# Exploring a minibinder for a protein-arginine rhamnosyltransferase

The target is a protein-arginine rhamnosyltransferase from Kerstersia gyiorum. The site combines a helical patch bearing an exposed tryptophan with strands that offer both hydrophobic side chains and hydrogen-bond partners.

Target sequence: MTPAASALSADLFCRVIDNYGDIGVCLRLARNLSRDHGWQIRLWVDVPEALARLEPSATLHDGRGWLEGIELVHWNASPPDLPPLDICIEAFACDPPAAYLARLSPDRNLWLNLEYLSAEPWVTGCHLLPSQQANGVPKYFFFPGFLPGTGGLLREPDLLVERTHWQADRKHATALLESLGLEEAALAQWRLADCRLINLFCYPHAPLPALTSALARDTRPTLLLVPEGVAPALPAGRQGRLHVARNAFVRHAEFDRLLWSADLNLVRGEDSLVRAVWAGRPLLWHIYPQDDAAHLEKLQAWLACGSLPPAVQEAFMAWNQDSPPQPAANPDTMHSWANLLNGPAWQAWKQHARHDSDTQARQPDLGQQLVAFCQGKLPSP

Starting minibinder, 64 residues: MSSRKLPKRVSIQLIDGAINYIDQNPDFDFEEVEGILELIFAKEIEELDDKLDALLKKAKEKSQ

In silico complex, binder last:
Amino acid sequence: MTPAASALSADLFCRVIDNYGDIGVCLRLARNLSRDHGWQIRLWVDVPEALARLEPSATLHDGRGWLEGIELVHWNASPPDLPPLDICIEAFACDPPAAYLARLSPDRNLWLNLEYLSAEPWVTGCHLLPSQQANGVPKYFFFPGFLPGTGGLLREPDLLVERTHWQADRKHATALLESLGLEEAALAQWRLADCRLINLFCYPHAPLPALTSALARDTRPTLLLVPEGVAPALPAGRQGRLHVARNAFVRHAEFDRLLWSADLNLVRGEDSLVRAVWAGRPLLWHIYPQDDAAHLEKLQAWLACGSLPPAVQEAFMAWNQDSPPQPAANPDTMHSWANLLNGPAWQAWKQHARHDSDTQARQPDLGQQLVAFCQGKLPSP
Amino acid sequence: MSSRKLPKRVSIQLIDGAINYIDQNPDFDFEEVEGILELIFAKEIEELDDKLDALLKKAKEKSQ
Repeated sequence: MTPAASALSADLFCRVIDNYGDIGVCLRLARNLSRDHGWQIRLWVDVPEALARLEPSATLHDGRGWLEGIELVHWNASPPDLPPLDICIEAFACDPPAAYLARLSPDRNLWLNLEYLSAEPWVTGCHLLPSQQANGVPKYFFFPGFLPGTGGLLREPDLLVERTHWQADRKHATALLESLGLEEAALAQWRLADCRLINLFCYPHAPLPALTSALARDTRPTLLLVPEGVAPALPAGRQGRLHVARNAFVRHAEFDRLLWSADLNLVRGEDSLVRAVWAGRPLLWHIYPQDDAAHLEKLQAWLACGSLPPAVQEAFMAWNQDSPPQPAANPDTMHSWANLLNGPAWQAWKQHARHDSDTQARQPDLGQQLVAFCQGKLPSP
Repeated sequence: MSSRKLPKRVSIQLIDGAINYIDQNPDFDFEEVEGILELIFAKEIEELDDKLDALLKKAKEKSQ
């Protein structure tokens, strides 16, 4: 008798806390489990409008809908009373409805808390630990991560093959840029020989003047893409060798292709960091700030996982300052960008980015590890 | 090599889980509860050990 290598079923609960980061991770995971592992997925969202911005075809009627074989459920103050599926995946401790949780059974259901991504050392000690709940069901921590002993990073099976094909021919980037509705001057900038492409997806406090001044004076022309709503004070248009162009918000697949097209990706949050790692190109992470500077410990832990050149590590720290460096107090800020973007540091950064992508790709991805854990924990038929 | 402090949120979930485990299991394994406490307080324990070693070293130096 062939065991049912059949798909498991899961309820994935998402609550929007960091705008698009939380729902973005959940949507990618739902697609990966459904498409690549054949699971039945029911995606519970508290803010359907955020989902619709990422995927306009994700339409709900009377709080219910379908996207690519994924069942969509709006959960609000009066959530639908649906029987639990095999697995409850609670994203980021979002606390699923009490009536739903009361129907979970340790004999029939598995309960996971999908945690935020971290490279911090304590993660390996906590990954897959149970937290016994009042209803008698253990809720297991499931931590994504960069190190062995963590749940890995989300990666679709064909992602790196598609990336490699995309990056082999500049015409793919050109076609994508032409589709974004950019002004002709921006496209003309892109067509210049040796033009650098940079994506800028940062929080409002990013120290932009040092970067834009350095790019304006750089020996290479640069096209800086800035999504609408990002860095609203940054003027569009030409500044010396720099052209700043704004692009419309794009879906996940187009976002990945923008990252694959760029020479440097300035990304924010956790979902975009993972996607920029898979792009295999230099990246600069703008981490979500926290009141007690706990975010800087997360940043330093991630930097410690790699072997980035010290100058690049300094750039990560400077990029995450709450206020711009004072030019007189740090006269090398512009020189630091010029050195990072050109010469030996740039070459080392590029090599590290590809090496990091390859290294992470040799580990089981998040979907594989989550599926293996669930298969090992669920009661036998 | 030194332990890092767990986020408060993770620590609270581990503590609440240990309380529920004790409540639901009259024959609970104390070593499991102790293991959770050691995980939560590993950094503080290491710091106290370092300070104790410094104290003992200083006391030995003053005693001759």

At the outset, the binder's first helix makes the main contacts, running from target W122 past F141 to Q132 and Q133. Each variant carries replacements in the template, meaning the best design so far. All structures and outcomes here are computed, so experiments might tell a different story.

## K5F and D16V

What happens when K5F and D16V make two charged positions in the first helix hydrophobic? Predicted affinity hardly moves, and the template stays. Before and after, binder position 5 only grazes target W122, and position 16 only grazes Q132. Binder S3 gains packing against target E120, but the new side chains probably bury too little surface to matter.

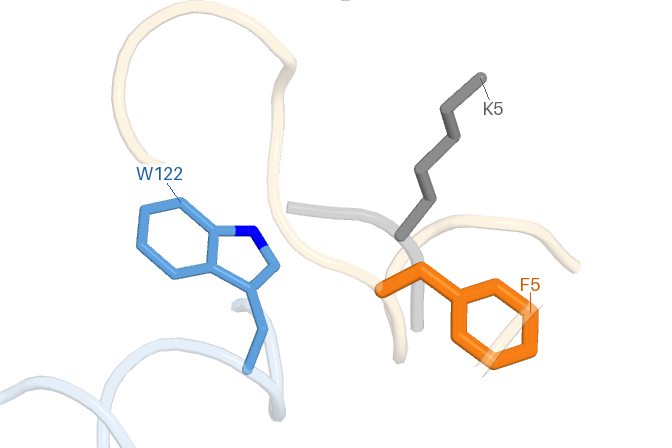
K5F beside target W122, with the old side chain gray, the new one orange and the target's residues blue. These views use one predicted model apiece and draw its polar contacts as dashes; some don't hold up in repeat predictions, and the text doesn't count them.

## K5M and Q24N

How does the first helix respond to K5M with Q24N? The pair is predicted to destabilize the complex and is dropped. Methionine, like lysine, merely brushes target W122. Binder Q24 hydrogen-bonds to target Q132 and the backbone of Q133, whereas the shorter asparagine keeps only the Q132 bond. Lost reach is a plausible cause, though neither replacement is tested alone.

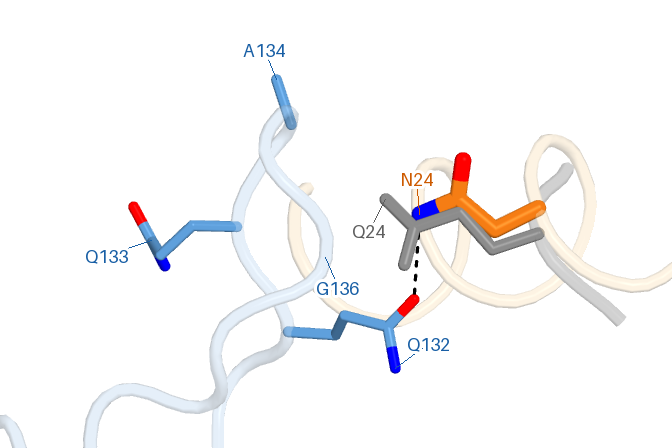
Q24N near target Q132, Q133, A134 and G136.

## Q13H

What does Q13H do in the middle of the first helix? Predicted affinity falls, so glutamine stays. Binder Q13 makes a backbone hydrogen bond with target S131 and rests against F141. Histidine keeps both, adding another bond to S131 and packing against K139. However, binder L6 loses its contact with target W122, which may outweigh those local gains.

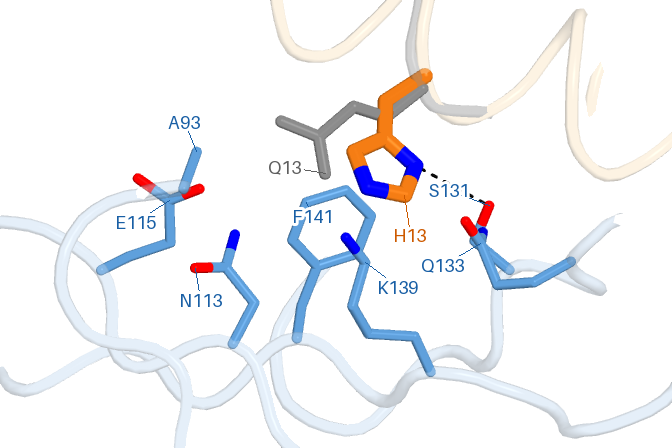
Q13H among target S131, Q133, K139 and F141.

## Q13E

How does Q13E, which keeps glutamine's shape but adds a negative charge, compare? This variant is expected to be a weaker binder and is set aside. Glutamate retains the original contacts and adds hydrogen bonds to target S131 and Q133, packing against S131 and a salt bridge with K139. Binder R9 also reaches target A93. These contacts do not explain the loss; perhaps stripping water from the charge costs more than the bonds repay.

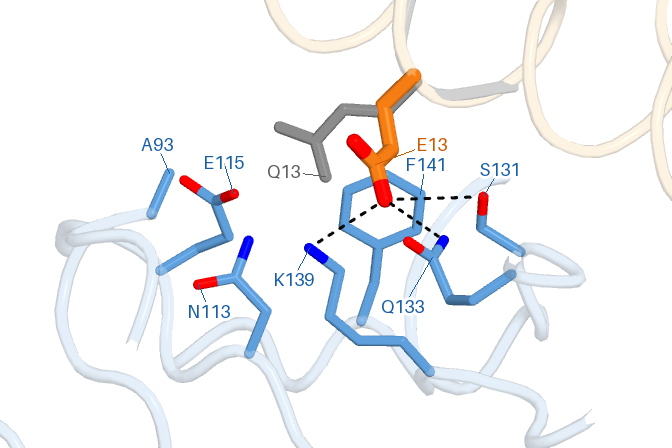
Q13E among target S131, Q133, K139 and F141.

## R4K

Does R4K, near the start of the first helix, make a difference? Predicted affinity is about the same, and the template keeps arginine. Binder R4 lies against target P121 and W122, while lysine only skims W122, suggesting that this packing contributes little.

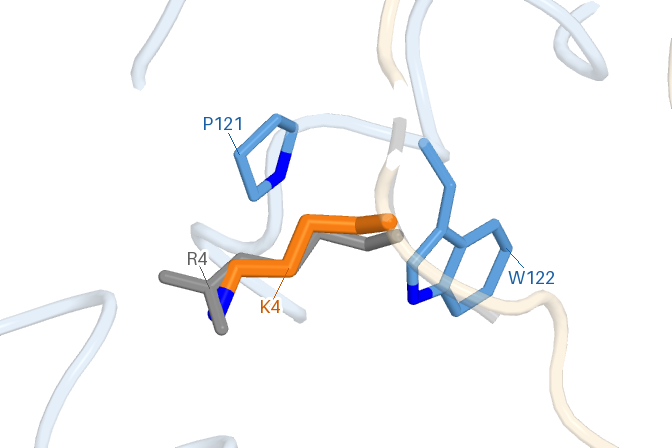
R4K beside target P121 and W122.

## G17F

What follows when G17F adds an aromatic ring to the first helix? Predicted affinity falls sharply, and glycine is retained. Binder G17 sits just within touch of target S131 and Q132. The variant cannot be placed reliably on the target, so its contacts are unknown, but a bulky ring may prevent the helix from approaching the strand.

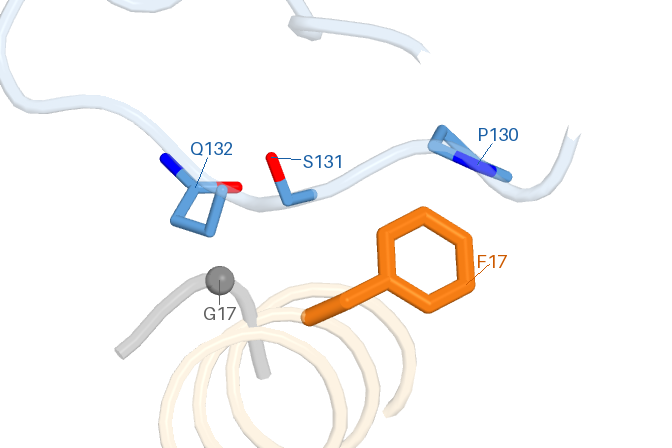
G17F near target P130, S131 and Q132.

## Q24Y and L39A

What about combining Q24Y in the first helix with L39A in the second? This variant is expected to be a much weaker binder and is discarded. In the template, Q24 bonds to target Q132 and Q133, while L39 lightly touches target G125, C126 and L129. No dependable binding arrangement emerges for the variant. Disrupted hydrogen bonds, the loss of leucine's hydrophobic bulk, or both could be responsible.

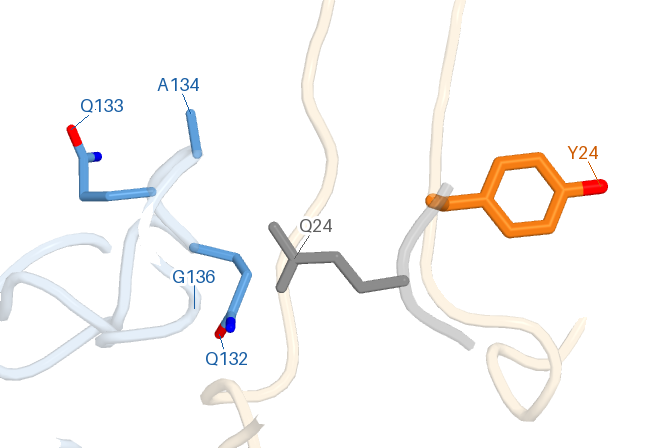
Q24Y near target Q132 and Q133, with the variant laid onto the earlier design's pose.

## R9M and D16A

How does removing two opposite charges from the first helix, through R9M and D16A, play out? The replacements are predicted to destabilize the complex, leaving the template unchanged. Binder R9 forms a salt bridge with target E115, but methionine finds no lasting partner. Position 16 still only grazes target Q132. Losing the bridge is the likelier cause, despite new packing between binder L14 and target L129.

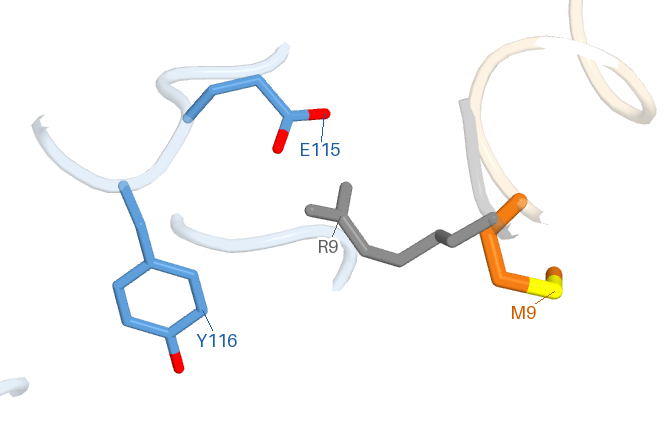
R9M beside target E115 and Y116.

## L6F and I19N

Where do L6F and I19N, both in the first helix, take the design? Predicted affinity rises, and this variant becomes the template. Binder L6 touches target W122 and C126, whereas phenylalanine lies against W122 and F143, aromatic neighbours that should suit its ring. Position 19 has no persistent target contact in either form. Binder R9 and L14 also gain packing against target A93 and L129, respectively. The contacts point toward F6, but its effect cannot be separated from that of N19.

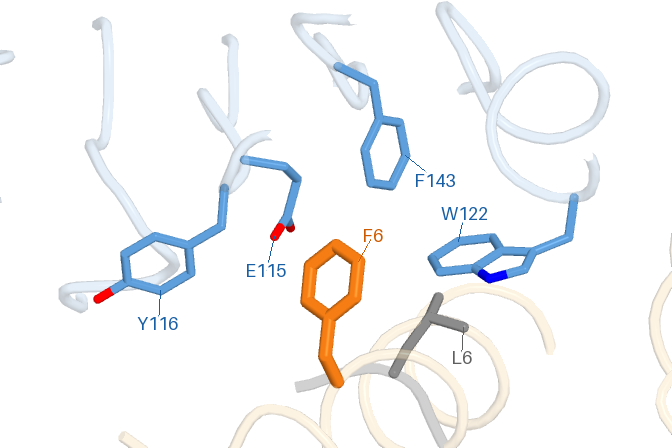
L6F among target E115, Y116, W122 and F143, with the old binder laid onto the new pose.

## R4K

How does R4K behave in this template? Predicted affinity holds level, so arginine remains. Here binder R4 touches target D292 and A294, forming a salt bridge with D292. Lysine keeps none of this, and binder R9 loses its contact with target A93. The bridge apparently adds little, as is common for charge pairs exposed to water.

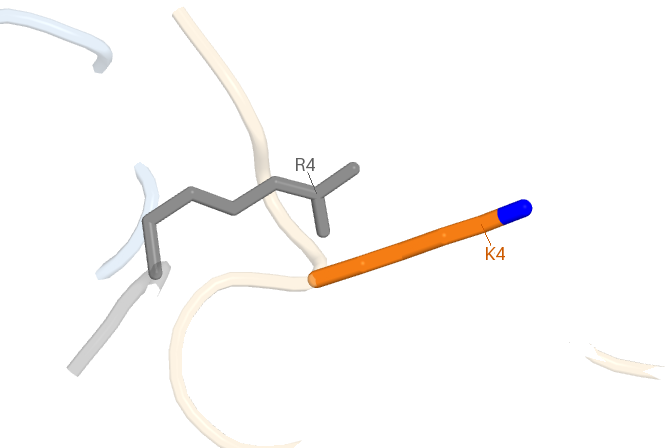
R4K, with the old binder laid onto the new pose and no target residue close enough to draw.

## K43F

What comes of K43F in the second helix? It is predicted to stabilize the complex and joins the template. Binder K43 already leans on target W122; phenylalanine keeps that contact and adds C126, which binder V10 now touches too. An uncharged ring probably covers this hydrophobic patch better than a flexible, charged chain.

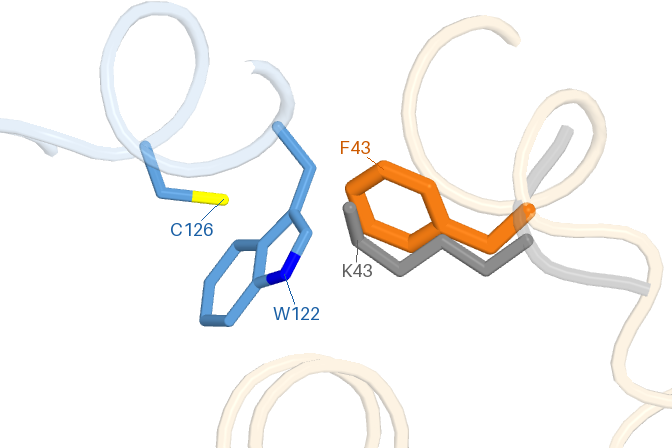
K43F beside target W122 and C126.

## R4K

Does R4K act differently with F43 present? The variant is expected to bind about as well as the template and is not adopted. Neither arginine nor lysine holds a target contact here, consistent with binder position 4 being peripheral.

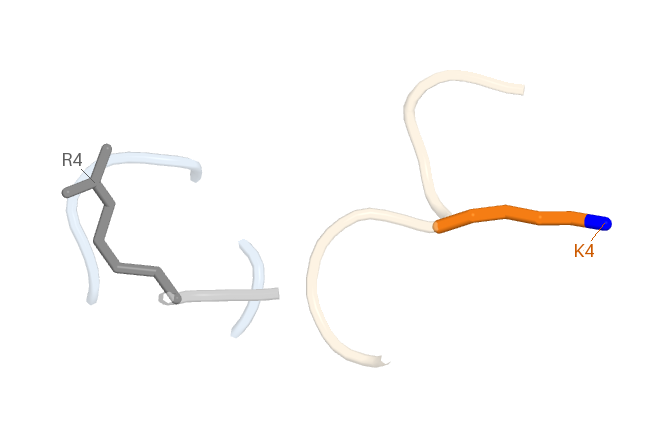
R4K, with the old binder laid onto the new pose and no target residue near enough to show.

## P7K

What is the effect of P7K, early in the first helix? The variant is expected to be a stronger binder and becomes the template. Both proline and lysine rest against target W122, and the gains appear nearby: binder M1 meets target Y116, S3 hydrogen-bonds to target E120, and F6 regains packing against target F143. Proline restricts the backbone and lacks an amide hydrogen, so replacing it may let this end of the helix settle more favorably.

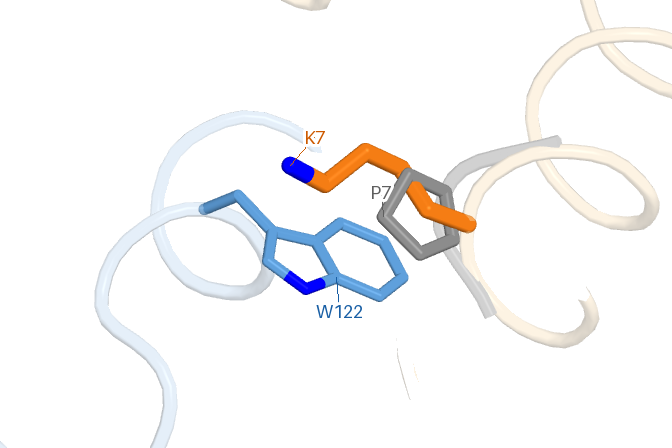
P7K beside target W122.

## K7P and Q13H

What happens when K7P restores proline alongside Q13H? Predicted affinity falls steeply, and neither replacement is kept. Binder position 7 still touches target W122, and position 13 keeps its contacts with S131 and F141, but the bond from binder S3 to target E120 disappears. Earlier comparisons disfavor both proline and histidine at these positions, so both may contribute.

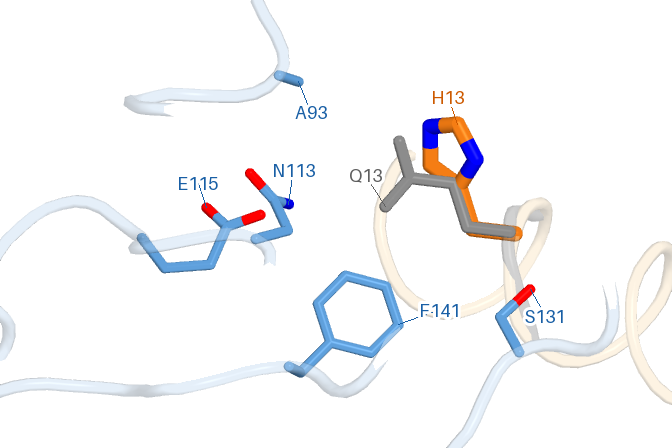
Q13H near target E115, S131 and F141.

## The resulting design

The best design carries L6F, P7K, I19N and K43F. It is predicted to bind far more strongly than the starting design, and its interface is modelled with confidence.

Final sequence: MSSRKFKKRVSIQLIDGANNYIDQNPDFDFEEVEGILELIFAFEIEELDDKLDALLKKAKEKSQ

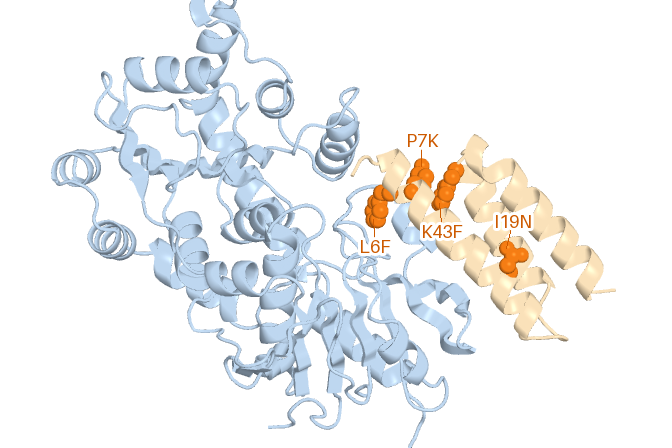
The whole final complex, with the target pale blue, the binder pale orange and side chains that differ from the start as orange spheres.

## What this target wants

The predictions favor hydrophobic coverage around target W122, C126, F141 and F143, supplied by aromatic rings at binder positions 6 and 43 alongside V10 and L14. Binder L39 borders this patch at target G125. At position 7, they prefer lysine to proline, possibly because it helps binder S3 reach target E120.

The favored polar contacts come from binder R9 pairing with target E115, a neutral Q13 beside target S131, and Q24 reaching target Q132 and Q133, with binder N20 and Y21 against the same strand. The predictions argue against histidine or glutamate at 13, despite their extra contacts, and against a bulky ring in place of G17. Less directly, since those replacements come in pairs, they also discourage removing the charge at 9, shortening or enlarging Q24, and trimming L39.